Scientist: A leucine at the end of a helix lies among the binder's loops at this site. It belongs to our target, a PAS domain-containing protein from Desulfovibrionaceae, and the binder is a 118-residue nanobody.

The target sequence is MAHVQPEILESFKLMWNLYPSPVFLVHKDRDILATNKAAQGLGINAGIKCHSLCENQKVCPGCKANVSLKKNEGVRQLAFSSYSNMFMDGYWIPVDGVDDVYVHFGNDITEYVKPELLEGQK

The starting nanobody is ELQLVESGGGLVQAGGSLTVSCAASGFPVSTGTNGWSRQAPGKERELVAYIVWHGFTFYEDTVKGRFTISRDNAKNTLYLQMNSLKPEDTAMYYCARLRGWSKGPLYWGQGTQVTVSG

This is the structural model for those sequences.
Amino acid sequence: MAHVQPEILESFKLMWNLYPSPVFLVHKDRDILATNKAAQGLGINAGIKCHSLCENQKVCPGCKANVSLKKNEGVRQLAFSSYSNMFMDGYWIPVDGVDDVYVHFGNDITEYVKPELLEGQK
Amino acid sequence: ELQLVESGGGLVQAGGSLTVSCAASGFPVSTGTNGWSRQAPGKERELVAYIVWHGFTFYEDTVKGRFTISRDNAKNTLYLQMNSLKPEDTAMYYCARLRGWSKGPLYWGQGTQVTVSG
Repeated sequence: MAHVQPEILESFKLMWNLYPSPVFLVHKDRDILATNKAAQGLGINAGIKCHSLCENQKVCPGCKANVSLKKNEGVRQLAFSSYSNMFMDGYWIPVDGVDDVYVHFGNDITEYVKPELLEGQK
Repeated sequence: ELQLVESGGGLVQAGGSLTVSCAASGFPVSTGTNGWSRQAPGKERELVAYIVWHGFTFYEDTVKGRFTISRDNAKNTLYLQMNSLKPEDTAMYYCARLRGWSKGPLYWGQGTQVTVSG
């Protein structure tokens, strides 16, 4: 499993633990390094690959982690996740000054999506 | 169209067991977060248990160890096995498809009554 300095783990928890939606600290190899309280409420903890949440795929469809890390900037992607059944306003955000590590989260905006857009999803 | 139809409720003696079922149509129970809520007379509806698409299960503290949520993907059906039932478990039980992170209901059925007598 990939490692990160303990101070980065503590900073992640300090800033995100009470954020009301799941937040993950992830290595470029897709190891989950830390999760916040909301993620833990869904049984998502450190020590697994993030793509285990999309049923044995090596990388989840639509993952922007590599784009974000290559650009060294945050990437936002609006997408439907058939695995979680949510329209996600998703973010991948590199940790400034820490190679190969990013914060990933998304907000479920399904209730704000017009019904005709939901019917267009496969 | 999305439908959730609960069944299997009834009268049971304290200490007994009962399984309630929820037949889902219009979506796979293997996706999203699905679960059971209950509403006792004069009380607010409360979440009892849920199962997440990746298999994680959650139980409200007062039912943990006594209730088991499960699903059968081939039948597209959700189950709640209730053991060691108490009079306090008397409620209308609702199957629900839940909002992923907020656990609020997106859809729920009409419910099935479970009555536990001493």

How do they meet?

Colleague: Every structure and outcome here is computed, so what I say about binding describes a predicted interface that no experiment has checked. Numbering runs sequentially along each chain, without an antibody scheme.

That leucine is the target's Leu42, and the binder's His54 and Phe56 in CDR2 and Trp101 in CDR3 all reach it. The binder's Gly32 and Trp53 meet the target loop around Tyr83, while its Arg99 forms a salt bridge with target Glu111.

Scientist: The first round puts tyrosine in place of His54. What happens?

Colleague: Predicted affinity is much higher, and this becomes the best design so far. Histidine hydrogen-bonds to the backbone of target Leu42 and rests against target Leu53. Tyrosine does both and also reaches target Ile44, so its larger ring probably covers this hydrophobic patch better. The gain comes despite binder Tyr50 losing a hydrogen bond to target Gly41 and binder Trp101 losing touch with target Ser21.

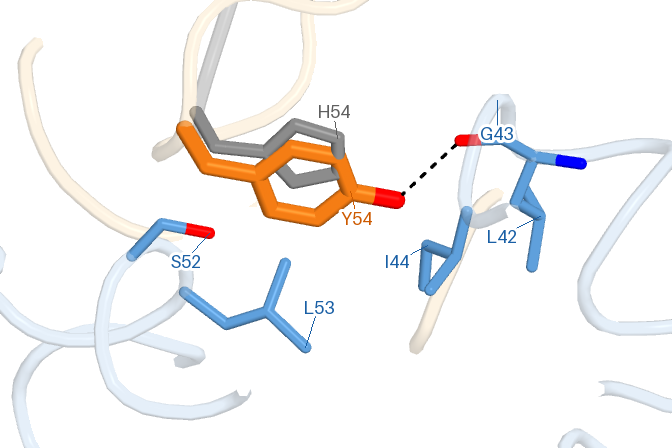
Tyrosine (new side chain, orange) replaces His54 (old, gray) beside target Leu42, Ile44 and Leu53 (blue). The close-ups each come from a single predicted structure, whose polar contacts are dashed; the text counts only contacts that most of the models share.

Scientist: Building on that, what about valine in place of Thr33, with aspartate in place of both Phe58 and Leu106?

Colleague: The combination underperforms badly in silico, with no reliable bound arrangement. Binder Thr33 and Phe58 have no steady target contact beforehand, and Leu106 only grazes target Asn85, so the contacts neither explain the drop nor single out a mutation.

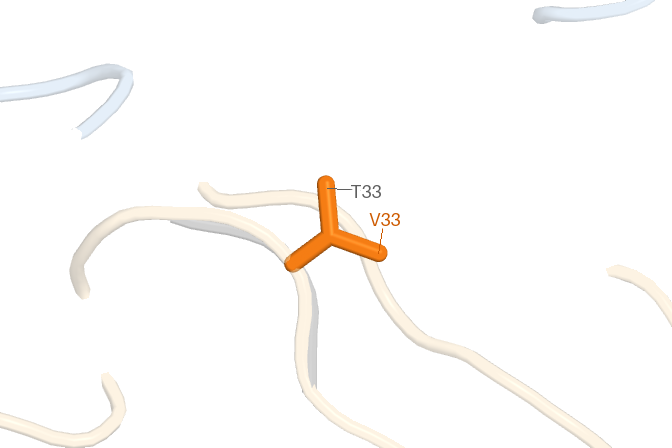
Valine replaces Thr33, overlaid on the earlier pose, with no target residue near enough to draw.

Scientist: And asparagine in place of Tyr54?

Colleague: That is predicted to diminish binding sharply, and the nanobody's placement becomes uncertain. A short polar amide probably cannot cover target Ile44 and Leu53 as the ring does. Tyrosine stays.

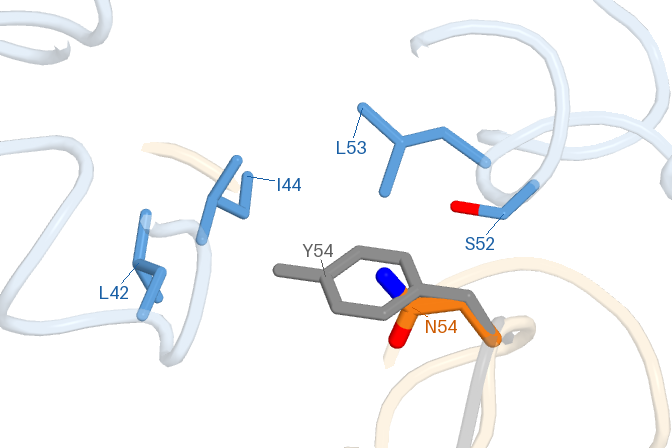
Asparagine replaces Tyr54, overlaid on the earlier pose near target Leu42, Ile44 and Leu53.

Scientist: In CDR1, how does asparagine in place of Gly32 fare?

Colleague: Predicted affinity is far lower, and no dependable complex emerges. The glycine makes a backbone-to-backbone hydrogen bond with target Tyr83. Adding a side chain may crowd that close approach or disfavor the backbone shape it needs.

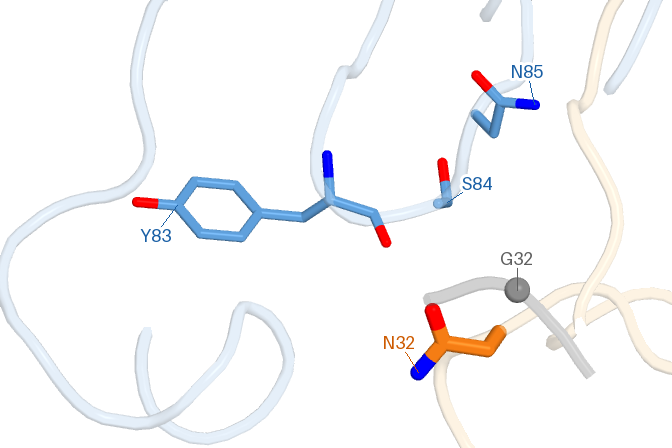
Asparagine replaces Gly32 near target Tyr83, Ser84 and Asn85.

Scientist: Suppose we have histidine in place of Gly32, glutamine in place of Phe56 and serine in place of Arg97.

Colleague: Together they are expected to hurt greatly, leaving the binding geometry unresolved. In the best design so far, Gly32 bonds to target Tyr83, Phe56 lies over target Gly41, Leu42 and Gly43, and Arg97 leans on target Asn85. All three binder loops change at once, so the blame cannot be divided.

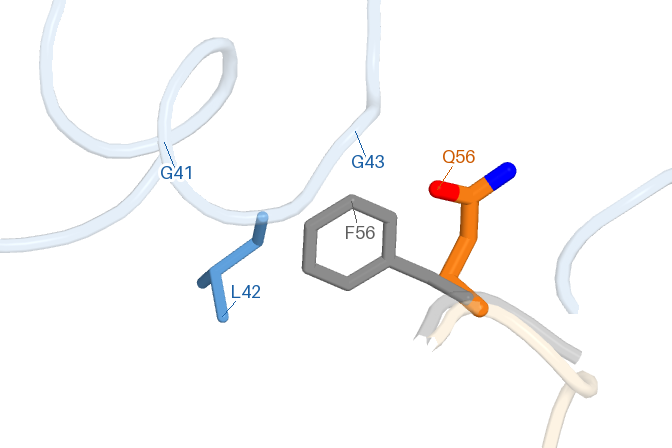
Glutamine replaces Phe56, overlaid on the earlier pose beside target Gly41, Leu42 and Gly43.

Scientist: What does phenylalanine in place of Trp53 do?

Colleague: It underperforms by a wide margin in silico and has no trustworthy placement. This CDR2 tryptophan hydrogen-bonds to the backbone of target Leu53 while nestling against target Tyr83, Ser84 and Met86. Phenylalanine is smaller and lacks the indole NH donor, so being aromatic is apparently not enough.

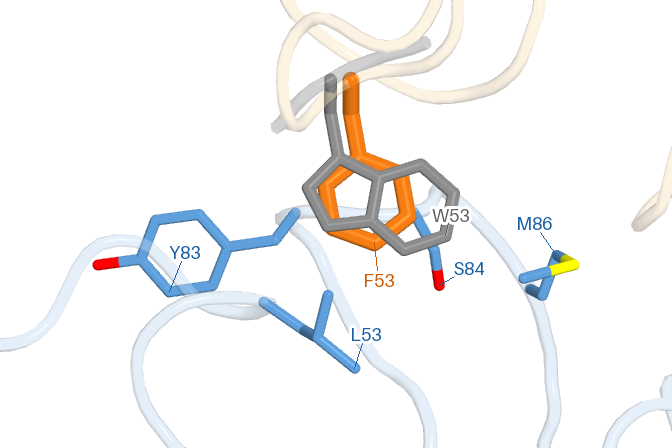
Phenylalanine replaces binder Trp53 among target Leu53, Tyr83, Ser84 and Met86.

Scientist: Next come valine in place of Thr33, tyrosine in place of Phe56 and threonine in place of Ser102.

Colleague: This set is predicted to boost binding, and all three carry forward. Tyr56 keeps the contacts with target Leu42 and Gly43 but drops Gly41. Neither Val33 nor Thr102 touches the target steadily, whereas Ser102 brushes its Leu42. Meanwhile, binder Trp101 gains contact with target Ser21 and Met88, plus a hydrogen bond to the backbone of target Gly106. The benefit may come indirectly from a better-seated tryptophan, though this round cannot credit any one mutation.

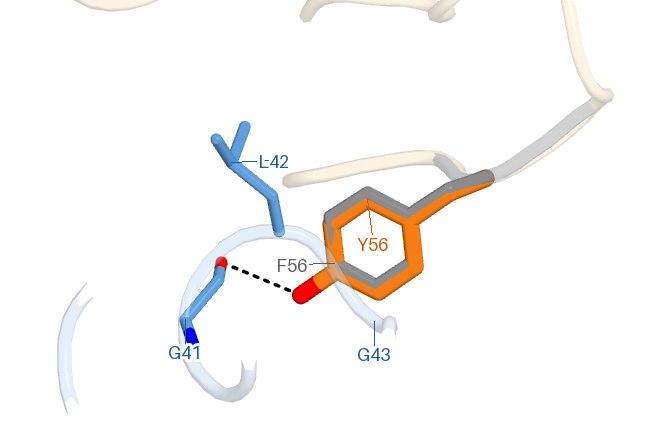
Tyrosine replaces Phe56 beside target Gly41, Leu42 and Gly43.

Scientist: How about tyrosine in place of Gly32?

Colleague: Predicted affinity is much lower. The tyrosine lies against target Ser84 and Asn85 and hydrogen-bonds to the latter's backbone, but glycine's bond to target Tyr83 disappears. The binder's Thr31 also leaves Tyr83, its Arg97 leaves Asn85, and its Trp101 loses the Gly106 bond. As with asparagine, a side chain here seems to disturb the fit.

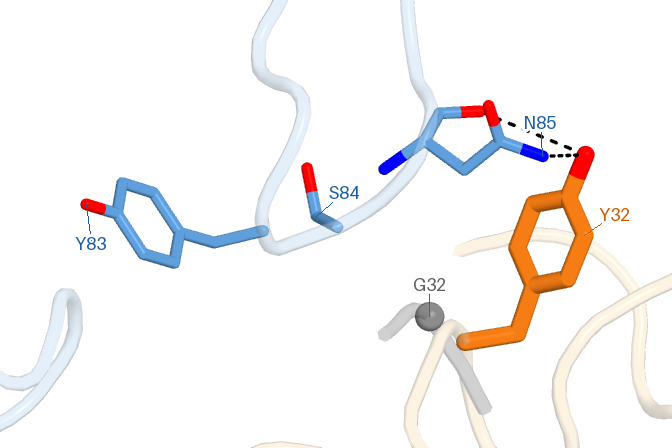
Tyrosine replaces Gly32 next to target Tyr83, Ser84 and Asn85.

Scientist: What if we put phenylalanine in place of Tyr56?

Colleague: Predicted affinity is about the same, so tyrosine stays. Both rings cover target Leu42 and Gly43, and phenylalanine adds Gly41. The hydroxyl looks dispensable, which suggests that the earlier triple mutation owes its gain to Val33, Thr102 or both.

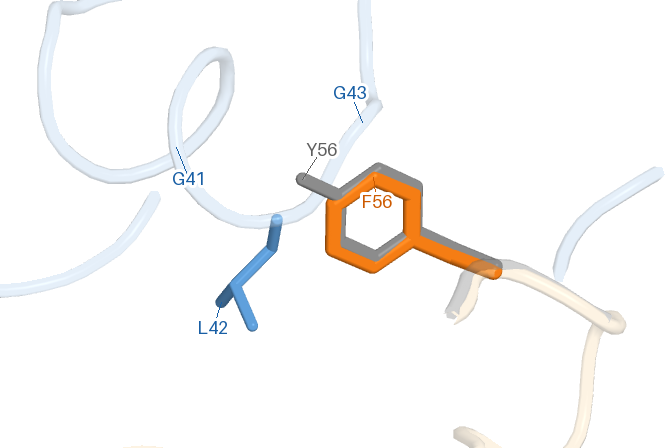
Phenylalanine replaces Tyr56 near target Gly41, Leu42 and Gly43.

Scientist: And aspartate in place of Phe58, alone?

Colleague: It outperforms the best design so far in silico and is kept. Phenylalanine at this CDR2 position has no lasting target contact, and aspartate merely skims target Gly41, so the contacts offer little explanation. With Val33 and Asp58 both accommodated, suspicion for the second round falls on Asp106, although the surrounding sequence differs.

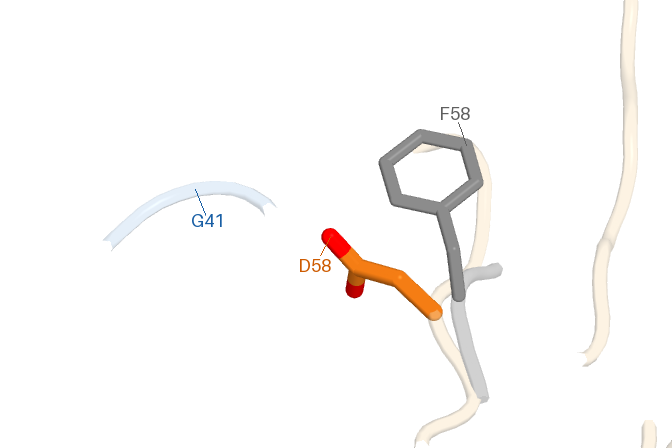
Aspartate replaces Phe58 near target Gly41.

Scientist: What comes of glutamine in place of Tyr50?

Colleague: It is expected to hurt considerably. Tyr50, in CDR2, now rests on target Leu42, whereas glutamine makes no stable contact. Binder Trp101 also loses its hold on target Ser21, Met88 and Gly106, so the ring may both cover the leucine and help position CDR3.

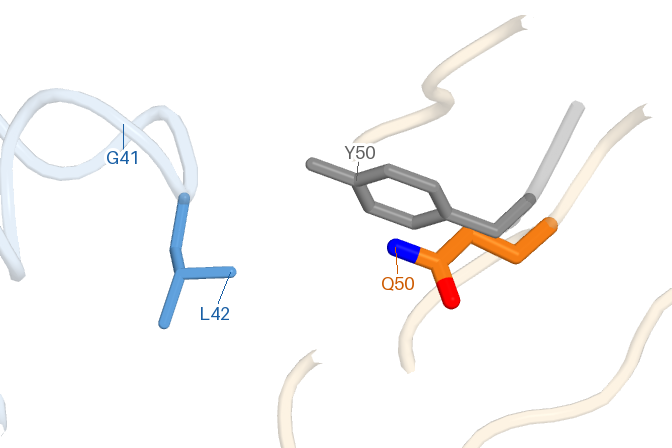
Glutamine replaces Tyr50 beside target Gly41 and Leu42.

Scientist: How does the design do with alanine in place of Tyr54?

Colleague: Its predicted affinity is far lower. Alanine gives up the hydrogen bond to target Leu42 and the packing against Ile44 and Leu53, leaving a faint touch on target Glu55. A methyl group is presumably too small to span the patch.

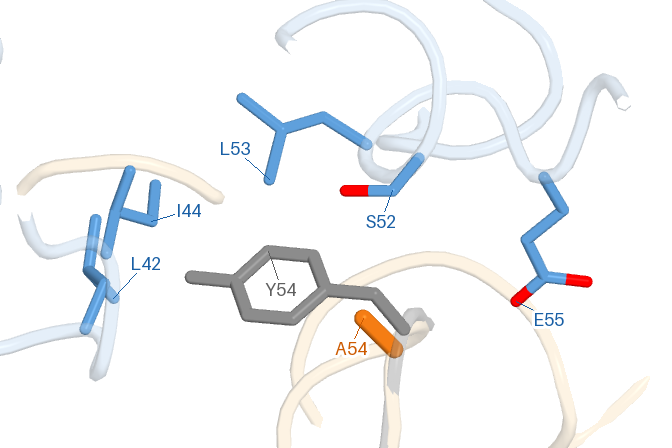
Alanine replaces Tyr54 near target Leu42, Ile44, Leu53 and Glu55.

Scientist: Take proline in place of Tyr50, valine in place of Tyr54 and asparagine in place of Gly100.

Colleague: That trio is predicted to diminish binding severely, with no convincing docked structure. It removes two rings that engage target Leu42 and enlarges a CDR3 glycine lying just within reach of target Met86 and Asp108. Proline may also distort the backbone, but these effects cannot be separated.

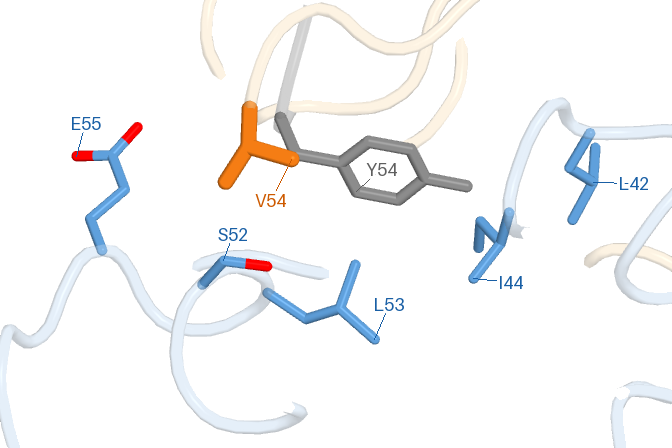
Valine replaces Tyr54 near target Leu42, Ile44 and Leu53.

Scientist: What about arginine in place of Tyr56, threonine in place of Gly100 and tyrosine in place of Trp101?

Colleague: The variant underperforms heavily in silico, although many contacts persist. Arg56 still meets target Leu42 and Gly43. Thr100 goes beyond glycine's light touch, pressing on target Met86 and bonding to the Ser84 backbone, and binder Arg97 gains a hydrogen bond to target Asn85. Tyr101 keeps the tryptophan's partners except target Met88, while binder Trp53 loses target Met86. Poorer packing around those methionines could matter, but no mutation is isolated.

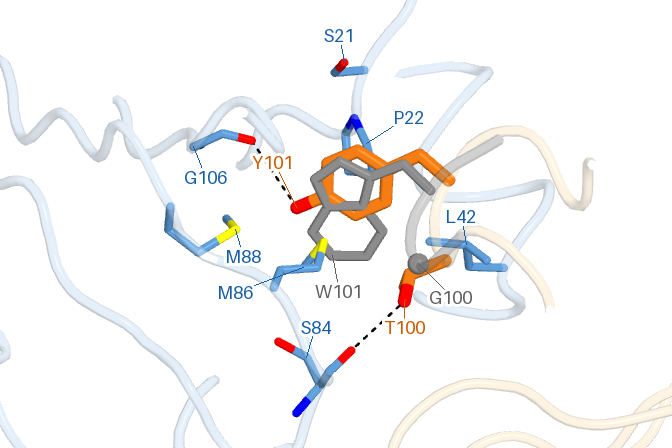
Tyrosine replaces Trp101 and threonine replaces Gly100 amid target Pro22, Leu42, Ser84, Met86, Met88 and Gly106.

Scientist: With Asp58 now present, what does phenylalanine in place of Tyr56 do?

Colleague: Predicted binding is essentially unchanged. Phenylalanine again adds target Gly41 to the shared Leu42 and Gly43 contacts without evident benefit, and tyrosine remains.

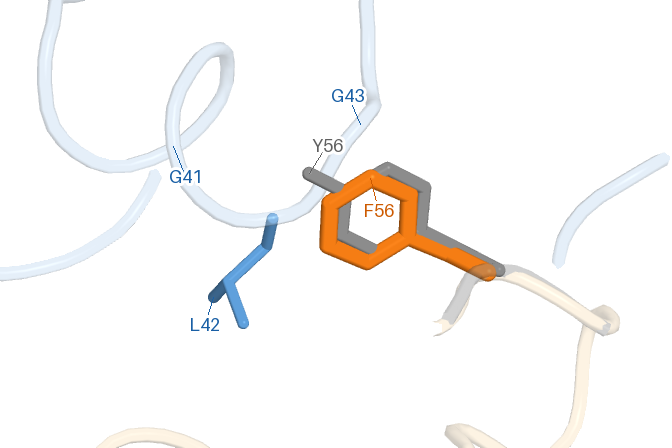
Phenylalanine replaces Tyr56 alongside target Gly41, Leu42 and Gly43.

Scientist: In CDR3, how about tryptophan in place of Lys103?

Colleague: That is expected to hurt a great deal. Lysine only brushes target Leu42, and tryptophan settles against it, but binder Trp101 loses target Met88 and the Gly106 hydrogen bond. The new ring may gain its contact by displacing the existing one.

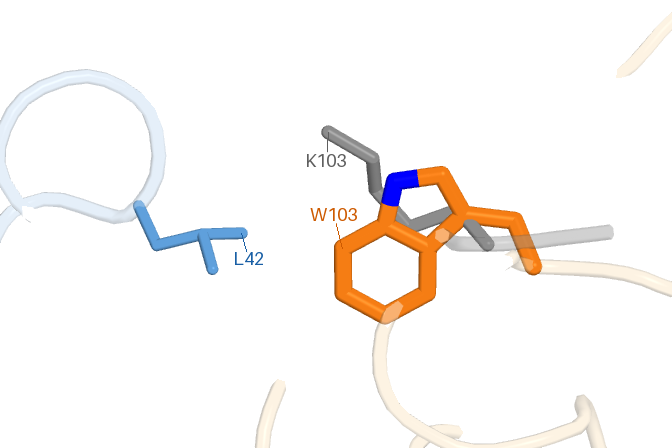
Tryptophan replaces Lys103 beside target Leu42.

Scientist: And leucine in place of Tyr56?

Colleague: Predicted affinity is lower, though less drastically. Leucine touches the same target residues, Leu42 and Gly43, so the partners alone don't explain it. A flat ring may lie along this glycine-flanked stretch better than a branched chain, which would fit phenylalanine matching tyrosine.

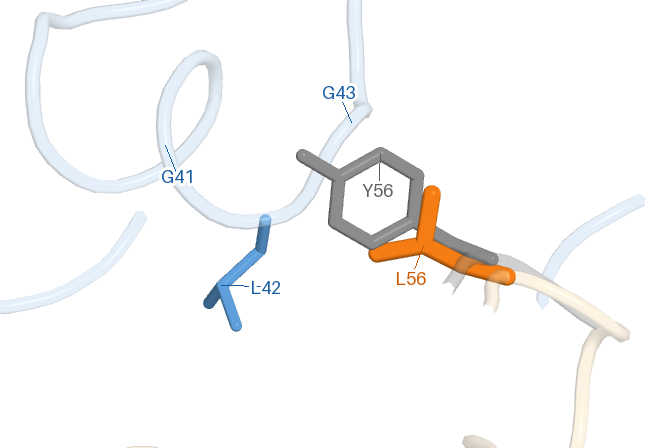
Leucine replaces Tyr56 near target Gly41, Leu42 and Gly43.

Scientist: What happens with asparagine in place of Tyr50?

Colleague: It is predicted to diminish binding greatly. Like glutamine, it abandons target Leu42, and binder Trp101 again lets go of target Ser21, Met88 and Gly106. Two amides giving the same pattern strengthen the inference that Tyr50 supports the tryptophan's placement.

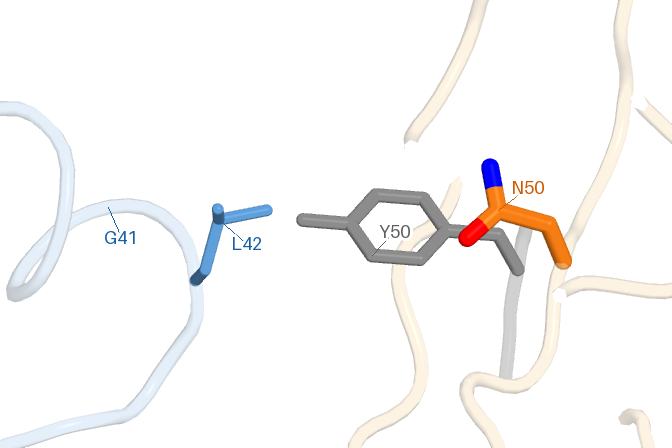
Asparagine replaces Tyr50 near target Gly41 and Leu42.

Scientist: Which design is best overall?

Colleague: The one with Val33, Tyr54, Tyr56, Asp58 and Thr102. It far outperforms the start in silico, and its interface is predicted with confidence.

Its sequence is ELQLVESGGGLVQAGGSLTVSCAASGFPVSTGVNGWSRQAPGKERELVAYIVWYGYTDYEDTVKGRFTISRDNAKNTLYLQMNSLKPEDTAMYYCARLRGWTKGPLYWGQGTQVTVSG

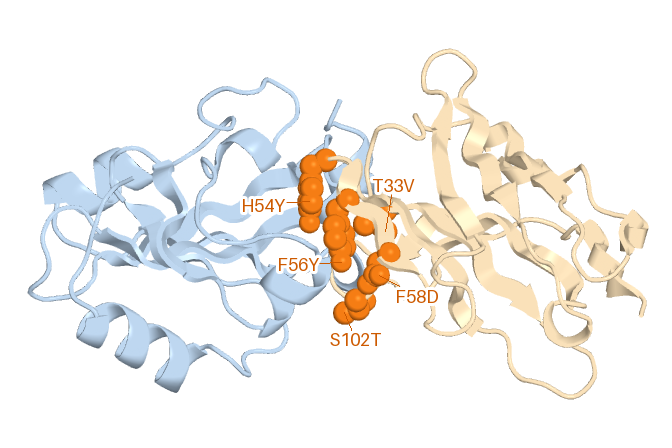
The final complex shows the target in pale blue and the binder in pale orange, with side chains that differ from the start as orange spheres.

Scientist: So what does this target want from a binder?

Colleague: The predictions favor aromatic rings around its Leu42, together with hydrogen bonds to its backbone. On the binder, that means tyrosine at 50, tyrosine at 54 reaching target Ile44 and Leu53, and either tyrosine or phenylalanine at 56. They favor tryptophan at 53, which both packs and donates a hydrogen bond, and glycine at 32 for a close approach to target Tyr83.

The best model also seats binder Trp101 among target Ser21, Pro22, Leu42, Met86 and Met88, bonded to Gly106. Binder Arg97 and Arg99 meet target Asn85 and Glu111 respectively, though none of these three binder residues is varied alone. Aspartate is preferred to phenylalanine at 58, and Val33 and Thr102 are favored as a pair.

The predictions argue against side chains at 32, small or amide replacements at 50 and 54, phenylalanine at 53, leucine at 56 and tryptophan at 103. Judge any added contact by what the rest of the modelled interface gives up for it.